# Nanobody replacements at the surface of a DUF4124 protein

## The target surface

The binder covered a surface of helices, loops and a short strand on a DUF4124 domain-containing protein from Pseudomonadaceae. Charged side chains lay there alongside aromatic and small nonpolar ones. The binder was a nanobody (VHH) of 114 residues. All structures and effects on binding described here are a model's predictions, plausible at best, and none was measured.

Target sequence, possibly one domain of the protein: MRILLLLACCGLSLPLQAEIYRWVDANGQVHFGERPRPGAETVEVRPQVIERDQRMRDGEADMQRLYEVRTAEREQRNAQLAERRRQQNARCQQLQQRLADFQRRTYWYEEDAQGRQVEVSPARVREAEAAVRQQIAEQC

Starting binder sequence: QVQLVESGGGLVQAEGSLRLSCLVSGDTSNYPYMGWYRQAPGKQREFVARISYYFFLLYADSVRGRFTISKDNSKKTLYLQMGSLQPEDTAVYYCRLKTSSDYWGQGTQVTVSS

Folding the sequences together gives this model.
Amino acid sequence: MRILLLLACCGLSLPLQAEIYRWVDANGQVHFGERPRPGAETVEVRPQVIERDQRMRDGEADMQRLYEVRTAEREQRNAQLAERRRQQNARCQQLQQRLADFQRRTYWYEEDAQGRQVEVSPARVREAEAAVRQQIAEQC
Amino acid sequence: QVQLVESGGGLVQAEGSLRLSCLVSGDTSNYPYMGWYRQAPGKQREFVARISYYFFLLYADSVRGRFTISKDNSKKTLYLQMGSLQPEDTAVYYCRLKTSSDYWGQGTQVTVSS
Repeated sequence: MRILLLLACCGLSLPLQAEIYRWVDANGQVHFGERPRPGAETVEVRPQVIERDQRMRDGEADMQRLYEVRTAEREQRNAQLAERRRQQNARCQQLQQRLADFQRRTYWYEEDAQGRQVEVSPARVREAEAAVRQQIAEQC
Repeated sequence: QVQLVESGGGLVQAEGSLRLSCLVSGDTSNYPYMGWYRQAPGKQREFVARISYYFFLLYADSVRGRFTISKDNSKKTLYLQMGSLQPEDTAVYYCRLKTSSDYWGQGTQVTVSS
């Protein structure tokens, strides 16, 4: 059963929100409320304090370390995803620029195996343009 | 600084197939050519296949029709699909990335038995 700690502020006086009553109903269930009732016991609510032994303090430190590890792992994963998105966007932009070059240029030249500049046949140009279009469709 | 790592070589029977992979790691940018070269024992390294920045393909006459070069940009990987392999294809196969610098992998052995 969790004890709900309520910190009241505002208004003329904080004490109206600081008192919590505990009672047990006819079914044996424990209840907490701000309204006094017959048989209810006050529960002292203080802004600090659970008294702790060393085992409890070690457990809280362990939970804090787990939280910090999970947070760091999430941040690293998010940074990796953002980097992959930037790389994908850059690749897509480059592919689209290559496609625009095919639409702008009619004659193409490339080096052959001996380093000489030779004209690329229209059939090979069409094949290369189709490859660029396919890459755009698959990765953009 | 670029590193090239080849894989996929091995021993295969004549008429068999292999697919070579070349993973490109490190910082690369504009590179006009990526390709495959091979060196058989006692021979000079020879051109096999190349793909350009605009995806123009070039093959050596000895492999045209049997080998296919391709590239997967999302995986930063260059492929060589080798089909109808013959004993004459036995060699160490090298990946090449040509930028303002010239980068080579360490090679992968392909051995084609009769």

Residues are numbered sequentially along each chain, without an antibody numbering scheme. Those discussed below with numbers under 60 belong to the binder, and those over 90 to the target.

At the start, the binder made most of its contacts through its CDR2 loop. Y53 and Y54 lay near the target's R98, while F55 and F56 faced the helix carrying A128 and A131. R50, S52 and L58 met the target strand from E110 to D112, and the framework residue F47 rested against A113. A script chose the replacements, applying each set to the best design so far.

## CDR2 and the neighbouring CDR1

The first design carried Y54W, and the modelled interface deteriorated. The tyrosine had packed against the target's R98, D101, F102 and W108 and formed a hydrogen bond to D101. With tryptophan, the binder could not be placed reliably. The larger ring system may have fitted poorly, and it lacked the tyrosine hydroxyl. The replacement was dropped.

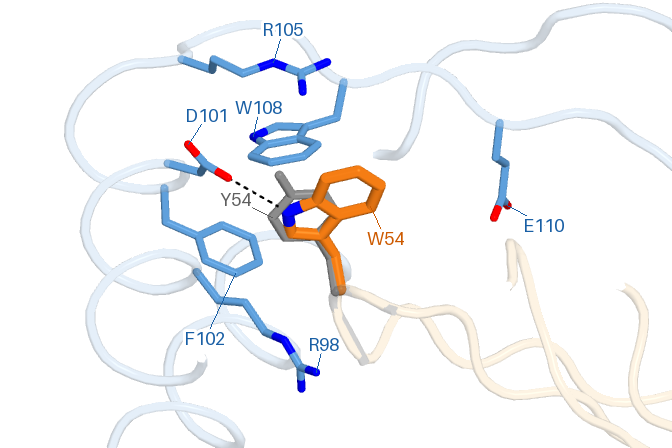
Y54W near target residues R98, D101, F102 and W108, with the old side chain in gray, the new one in orange and the target's residues in blue. These views use one predicted model apiece and draw its polar contacts as dashes; the text counts only contacts that most of the models share.

S52T, F55G and F56I together caused a large deterioration of the modelled interface. S52 had hydrogen-bonded to the target's E110, F55 had rested on A131 and Q135, and F56 had lain among F102, W108, E110, V120, V125 and A128. No dependable pose emerged. Removing two aromatic rings plausibly cost much nonpolar contact, although the three effects could not be separated. The starting design was retained.

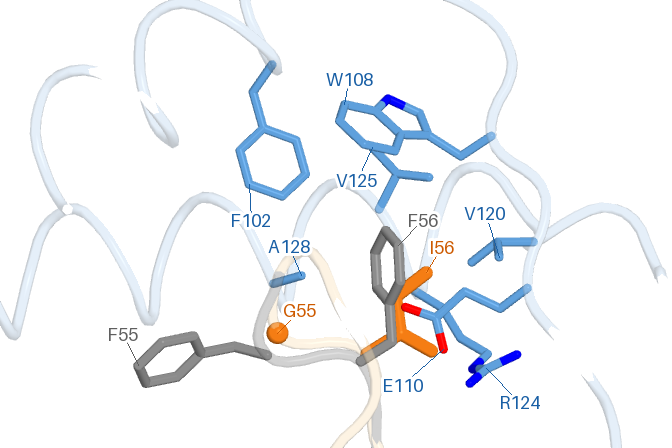
F56I and F55G laid onto the earlier design's pose, with target residues including F102, W108, V125 and A128.

With P32K in CDR1, the modelled interface improved. Neither proline nor lysine touched the target consistently, and elsewhere F56 lost its packing on the target's E110 and L58 its packing on D112. The contacts therefore did not explain the gain, which may have come indirectly from a change in loop shape or charge. This became the best design so far, and K32 was carried forward.

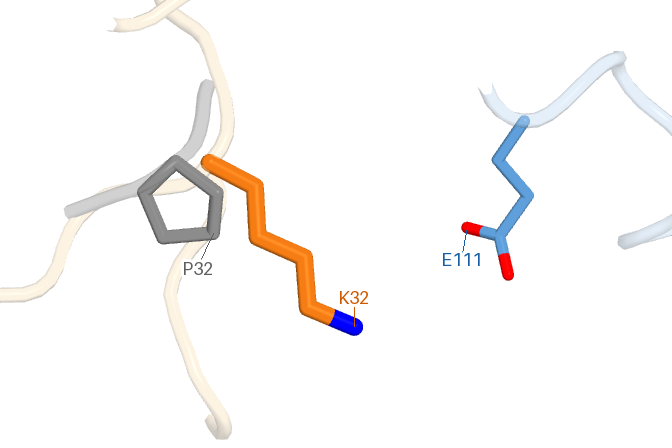
P32K shown with the target's E111.

## The patch around target residues R98 and F102

Combining Y53R with Y54F made the modelled interface deteriorate sharply, and the binder's position became uncertain. Y53 had packed on the target's R98 and hydrogen-bonded to it. Arginine would have brought a like charge close to that residue, while phenylalanine at 54 kept the ring but lacked the hydroxyl suited to D101. Either could have contributed, and neither was kept.

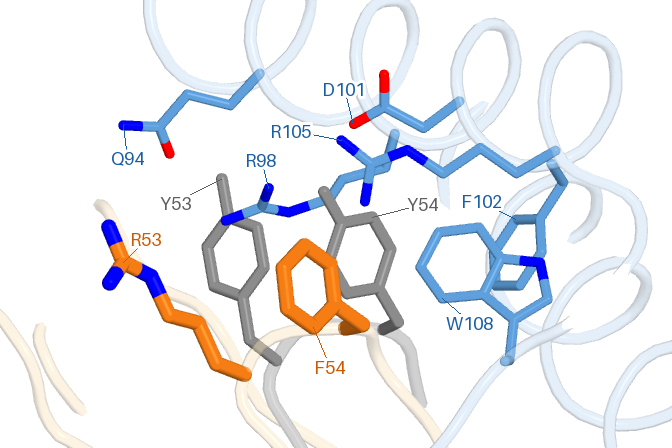
Y54F and Y53R near target residues R98, D101, F102 and W108.

The next design contained Y54V alone and showed a large deterioration of the modelled interface. No reliable pose was found. Valine, short and branched, was probably unable to span the patch from the target's R98 to W108, and its side chain could not hydrogen-bond to D101. It was rejected.

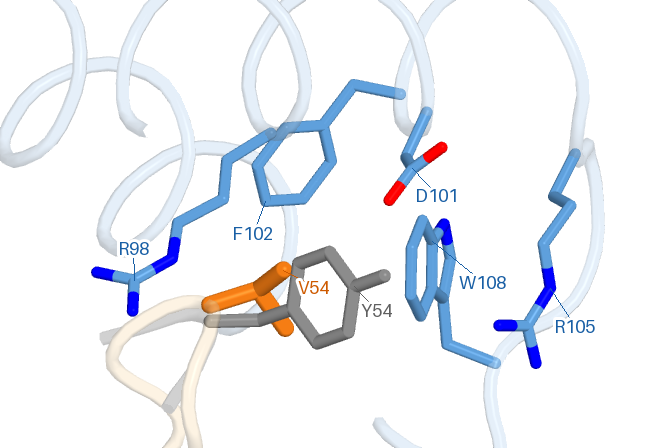
Y54V with the target's R98, D101, F102 and W108.

Under Y54L, the modelled interface deteriorated severely, again without a trustworthy pose. Leucine offered more reach than valine, but neither a flat ring nor a polar tip. Together with the tryptophan and valine results, this suggested that the site needed tyrosine's particular shape and hydrogen bonding as well as nonpolar bulk. The P32K design remained the best so far.

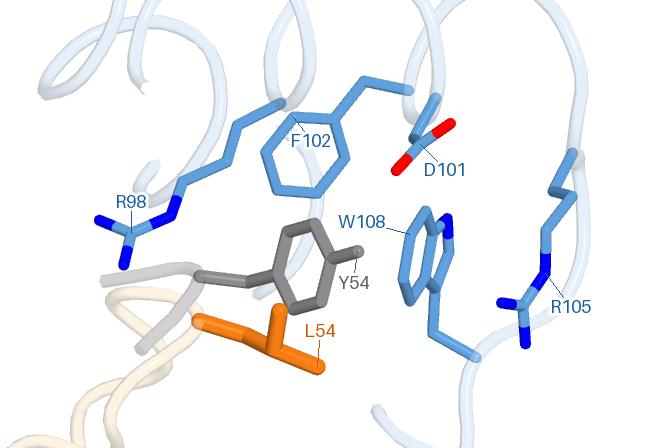
Y54L beside target residues R98, D101, F102 and W108.

## The aromatic stretch and the target helices

M34E in CDR1 was paired with F55Y in CDR2, and the modelled interface improved. Position 34 had no persistent target contact before or after. In the best design so far, F55 had packed on the target's A128, A131, V132 and Q135, and tyrosine covered the same residues. Small alanine side chains leave room for a ring to lie against a helix, which may explain why both aromatics fitted. The unchanged contacts did not account for the gain or show which replacement produced it. Both were carried forward.

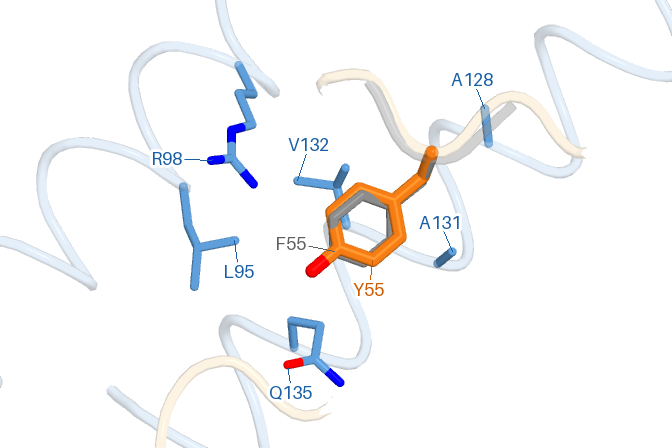
F55Y with target residues including A128, A131, V132 and Q135.

A design with Y53L and Y54T suffered a large deterioration of the modelled interface. The two tyrosines had covered the target's R98 and the adjoining aromatic patch, and without them no convincing pose remained. Threonine retained a hydroxyl, but on a side chain probably too short to reach D101 as tyrosine had. The effect of leucine could not be judged separately, and both were discarded.

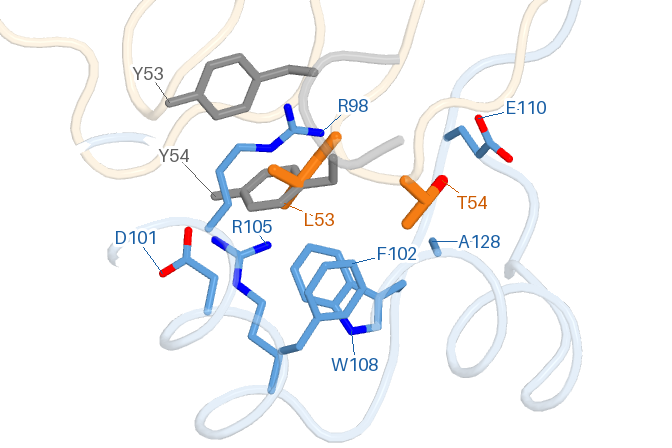
Y54T and Y53L near the target's R98, D101, F102 and W108.

When Y53Q, Y54A and Y55R were introduced together, the modelled interface deteriorated greatly. The binder adopted a different pose, in which Q53 and A54 had no lasting target contact. R55 left the helix that the tyrosine had covered and instead packed on the target's E111, forming a salt bridge. That charge pair evidently did not make up for the lost aromatic contacts, and the design was set aside.

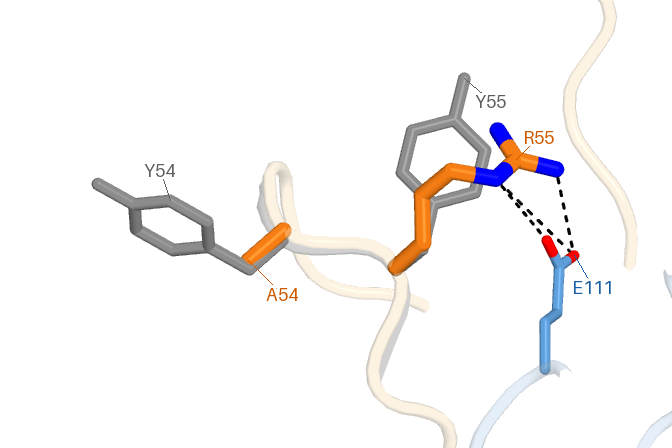
Y55R and Y54A with the target's E111, the old binder laid onto the new pose.

Y54F with F56I led to a steep deterioration of the modelled interface and left the pose unresolved. The binder's Y54 and F56 had both packed on the target's F102 and W108, with F56 extending to V120, V125 and A128. The pair removed the hydroxyl at one position and the ring at the other, so it may have weakened both polar and nonpolar contact around one patch. Neither was retained.

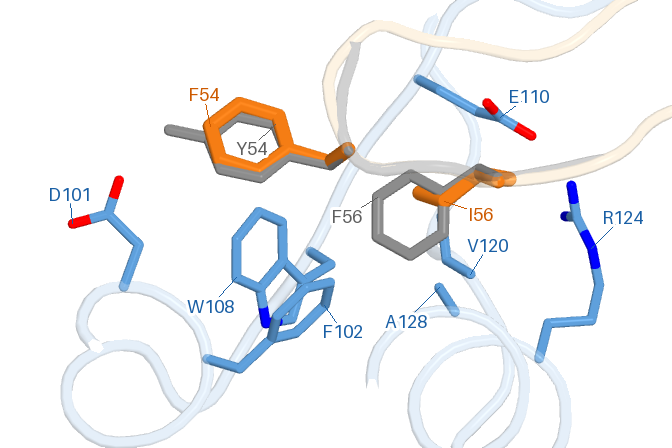
Y54F and F56I laid onto the earlier design's pose, with target residues including D101, F102, W108 and V120.

For Y54R and L57M, the deterioration of the modelled interface was large, and no pose could be trusted. Arginine might in principle have paired with the target's D101, but it would also have sat near R98 and lacked a ring to pack on F102 and W108. L57 had hydrogen-bonded to R124 through its backbone, which methionine shared. Position 54 was thus the likelier cause, though this design did not isolate it. Both replacements were dropped.

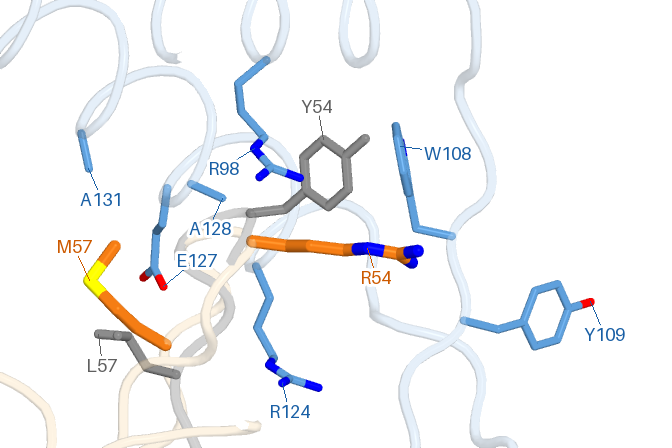
Y54R and L57M with target residues including R98, W108, R124 and A128.

Y53R and Y55E were tried as a pair, and the modelled interface deteriorated drastically. The binder had no well-defined placement. Arginine at 53 again risked repulsion from the target's R98, while glutamate at 55 put a charge where a ring had covered the nonpolar A128, A131 and V132. Both explanations were plausible, and the best design so far was unchanged.

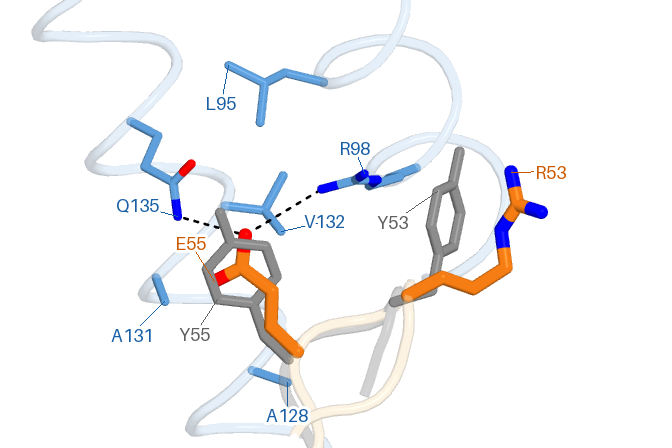
Y55E and Y53R near the target's R98, A128, A131, V132 and Q135.

The combination of Y54N and Y55Q produced a major deterioration of the modelled interface, with no credible pose. The amides could form hydrogen bonds, but offered little surface to replace the rings on the target's F102 and W108 or along the helix at A131. Polarity alone appeared insufficient for this pair of positions, and the tyrosines stayed.

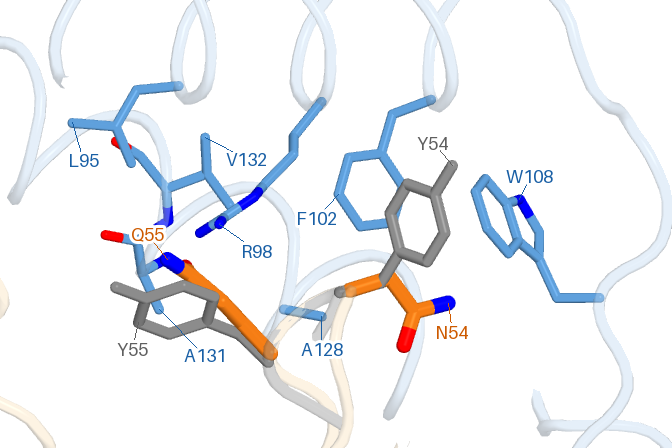
Y55Q and Y54N laid onto the earlier design's pose, with target residues including R98, F102, W108 and A131.

## The flanks of CDR2

L57I left the modelled interface essentially unchanged. Isoleucine made the same backbone hydrogen bond to the target's R124 as leucine had. Because that bond did not involve the side chain, tolerance of a similar residue was unsurprising. Leucine was kept.

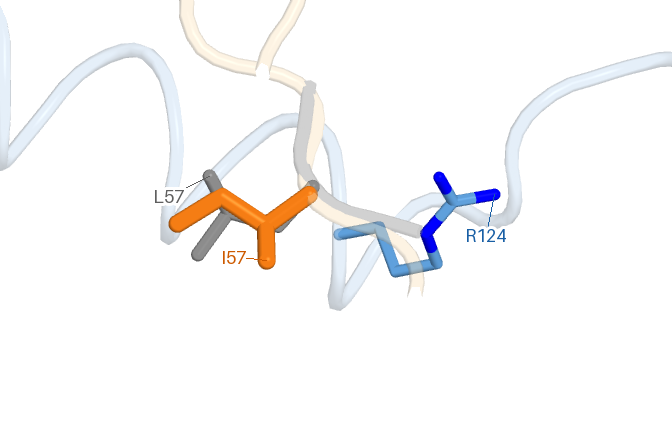
L57I next to the target's R124.

With L58M, the modelled interface held about steady. Leucine had only grazed the target's E111 and A113, and methionine brushed E110, E111, D112 and A113 just as lightly. The longer side chain apparently gained no firm packing, and it was not adopted at this stage.

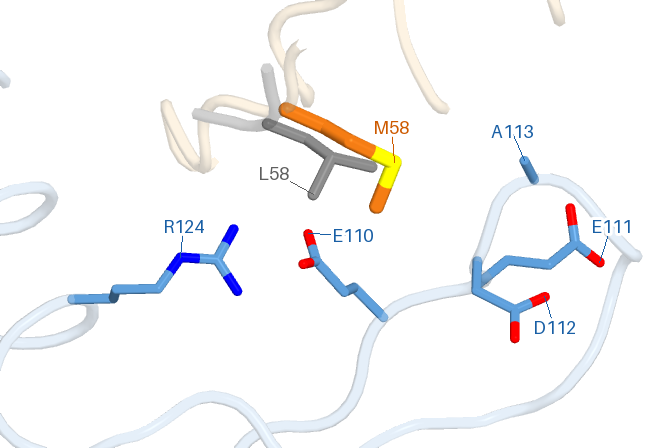
L58M alongside target residues E110, E111, D112 and A113.

S52N, Y53D and L58M in combination improved the modelled interface. S52 had by then only a faint contact with the target's E110, and asparagine had no consistent contact. D53 still packed on R98 but formed a salt bridge in place of the earlier hydrogen bond. M58 now packed on E110, while Y55 lost its contact with A128. The new charge pair was an attractive explanation, especially as L58M alone had been neutral, but Y53D was never tested by itself. All three replacements were kept.

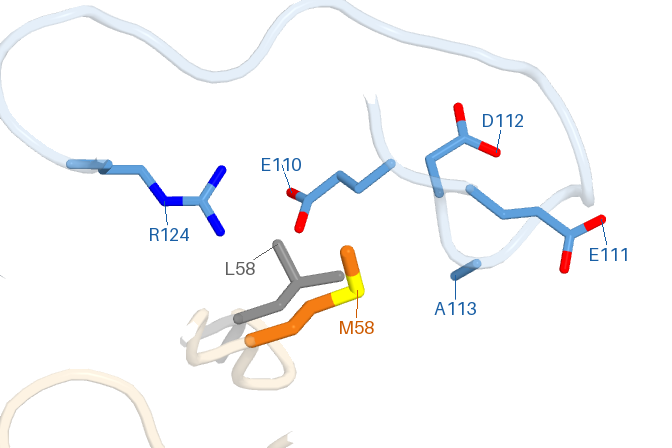
L58M in the design that also carried S52N and Y53D, with target residues E110, E111, D112 and A113.

## The resulting complex

That design was the best overall, carrying P32K, M34E, S52N, Y53D, F55Y and L58M. Its modelled interface had improved greatly over the start, although the prediction was only moderately confident.

Final binder sequence: QVQLVESGGGLVQAEGSLRLSCLVSGDTSNYKYEGWYRQAPGKQREFVARINDYYFLMYADSVRGRFTISKDNSKKTLYLQMGSLQPEDTAVYYCRLKTSSDYWGQGTQVTVSS

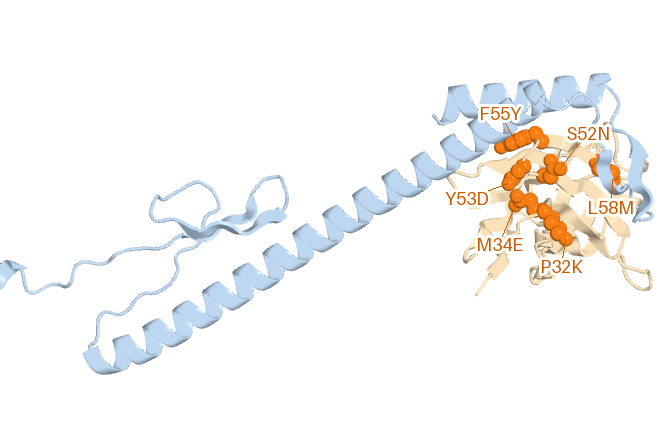
The whole final complex, with the target in pale blue, the binder in pale orange and the side chains that differ from the start as orange spheres.

## What the target wants from a binder

The predictions favored an interface carried by binder positions 53 to 56. The clearest preference was for tyrosine at 54, packed on the target's R98, F102 and W108 and hydrogen-bonded to D101. They also favored phenylalanine at 56 against F102, W108, V120, V125 and A128, and tyrosine or phenylalanine at 55 against A131 and Q135. Aspartate at 53 complemented R98. The evidence for 53, 55 and 56 came only from combined replacements.

At the edges, the binder's R50 hydrogen-bonded to the backbone of the target's E111, and the backbone at 57 bonded to R124. Leucine or isoleucine served at 57, and leucine or methionine at 58. K32, E34 and N52 accompanied predicted gains without steady target contacts.

The predictions argued most strongly against replacing Y54, since every design that did so fared worse. More tentatively, they disfavored arginine at 53 and the loss of either ring at 55 or 56.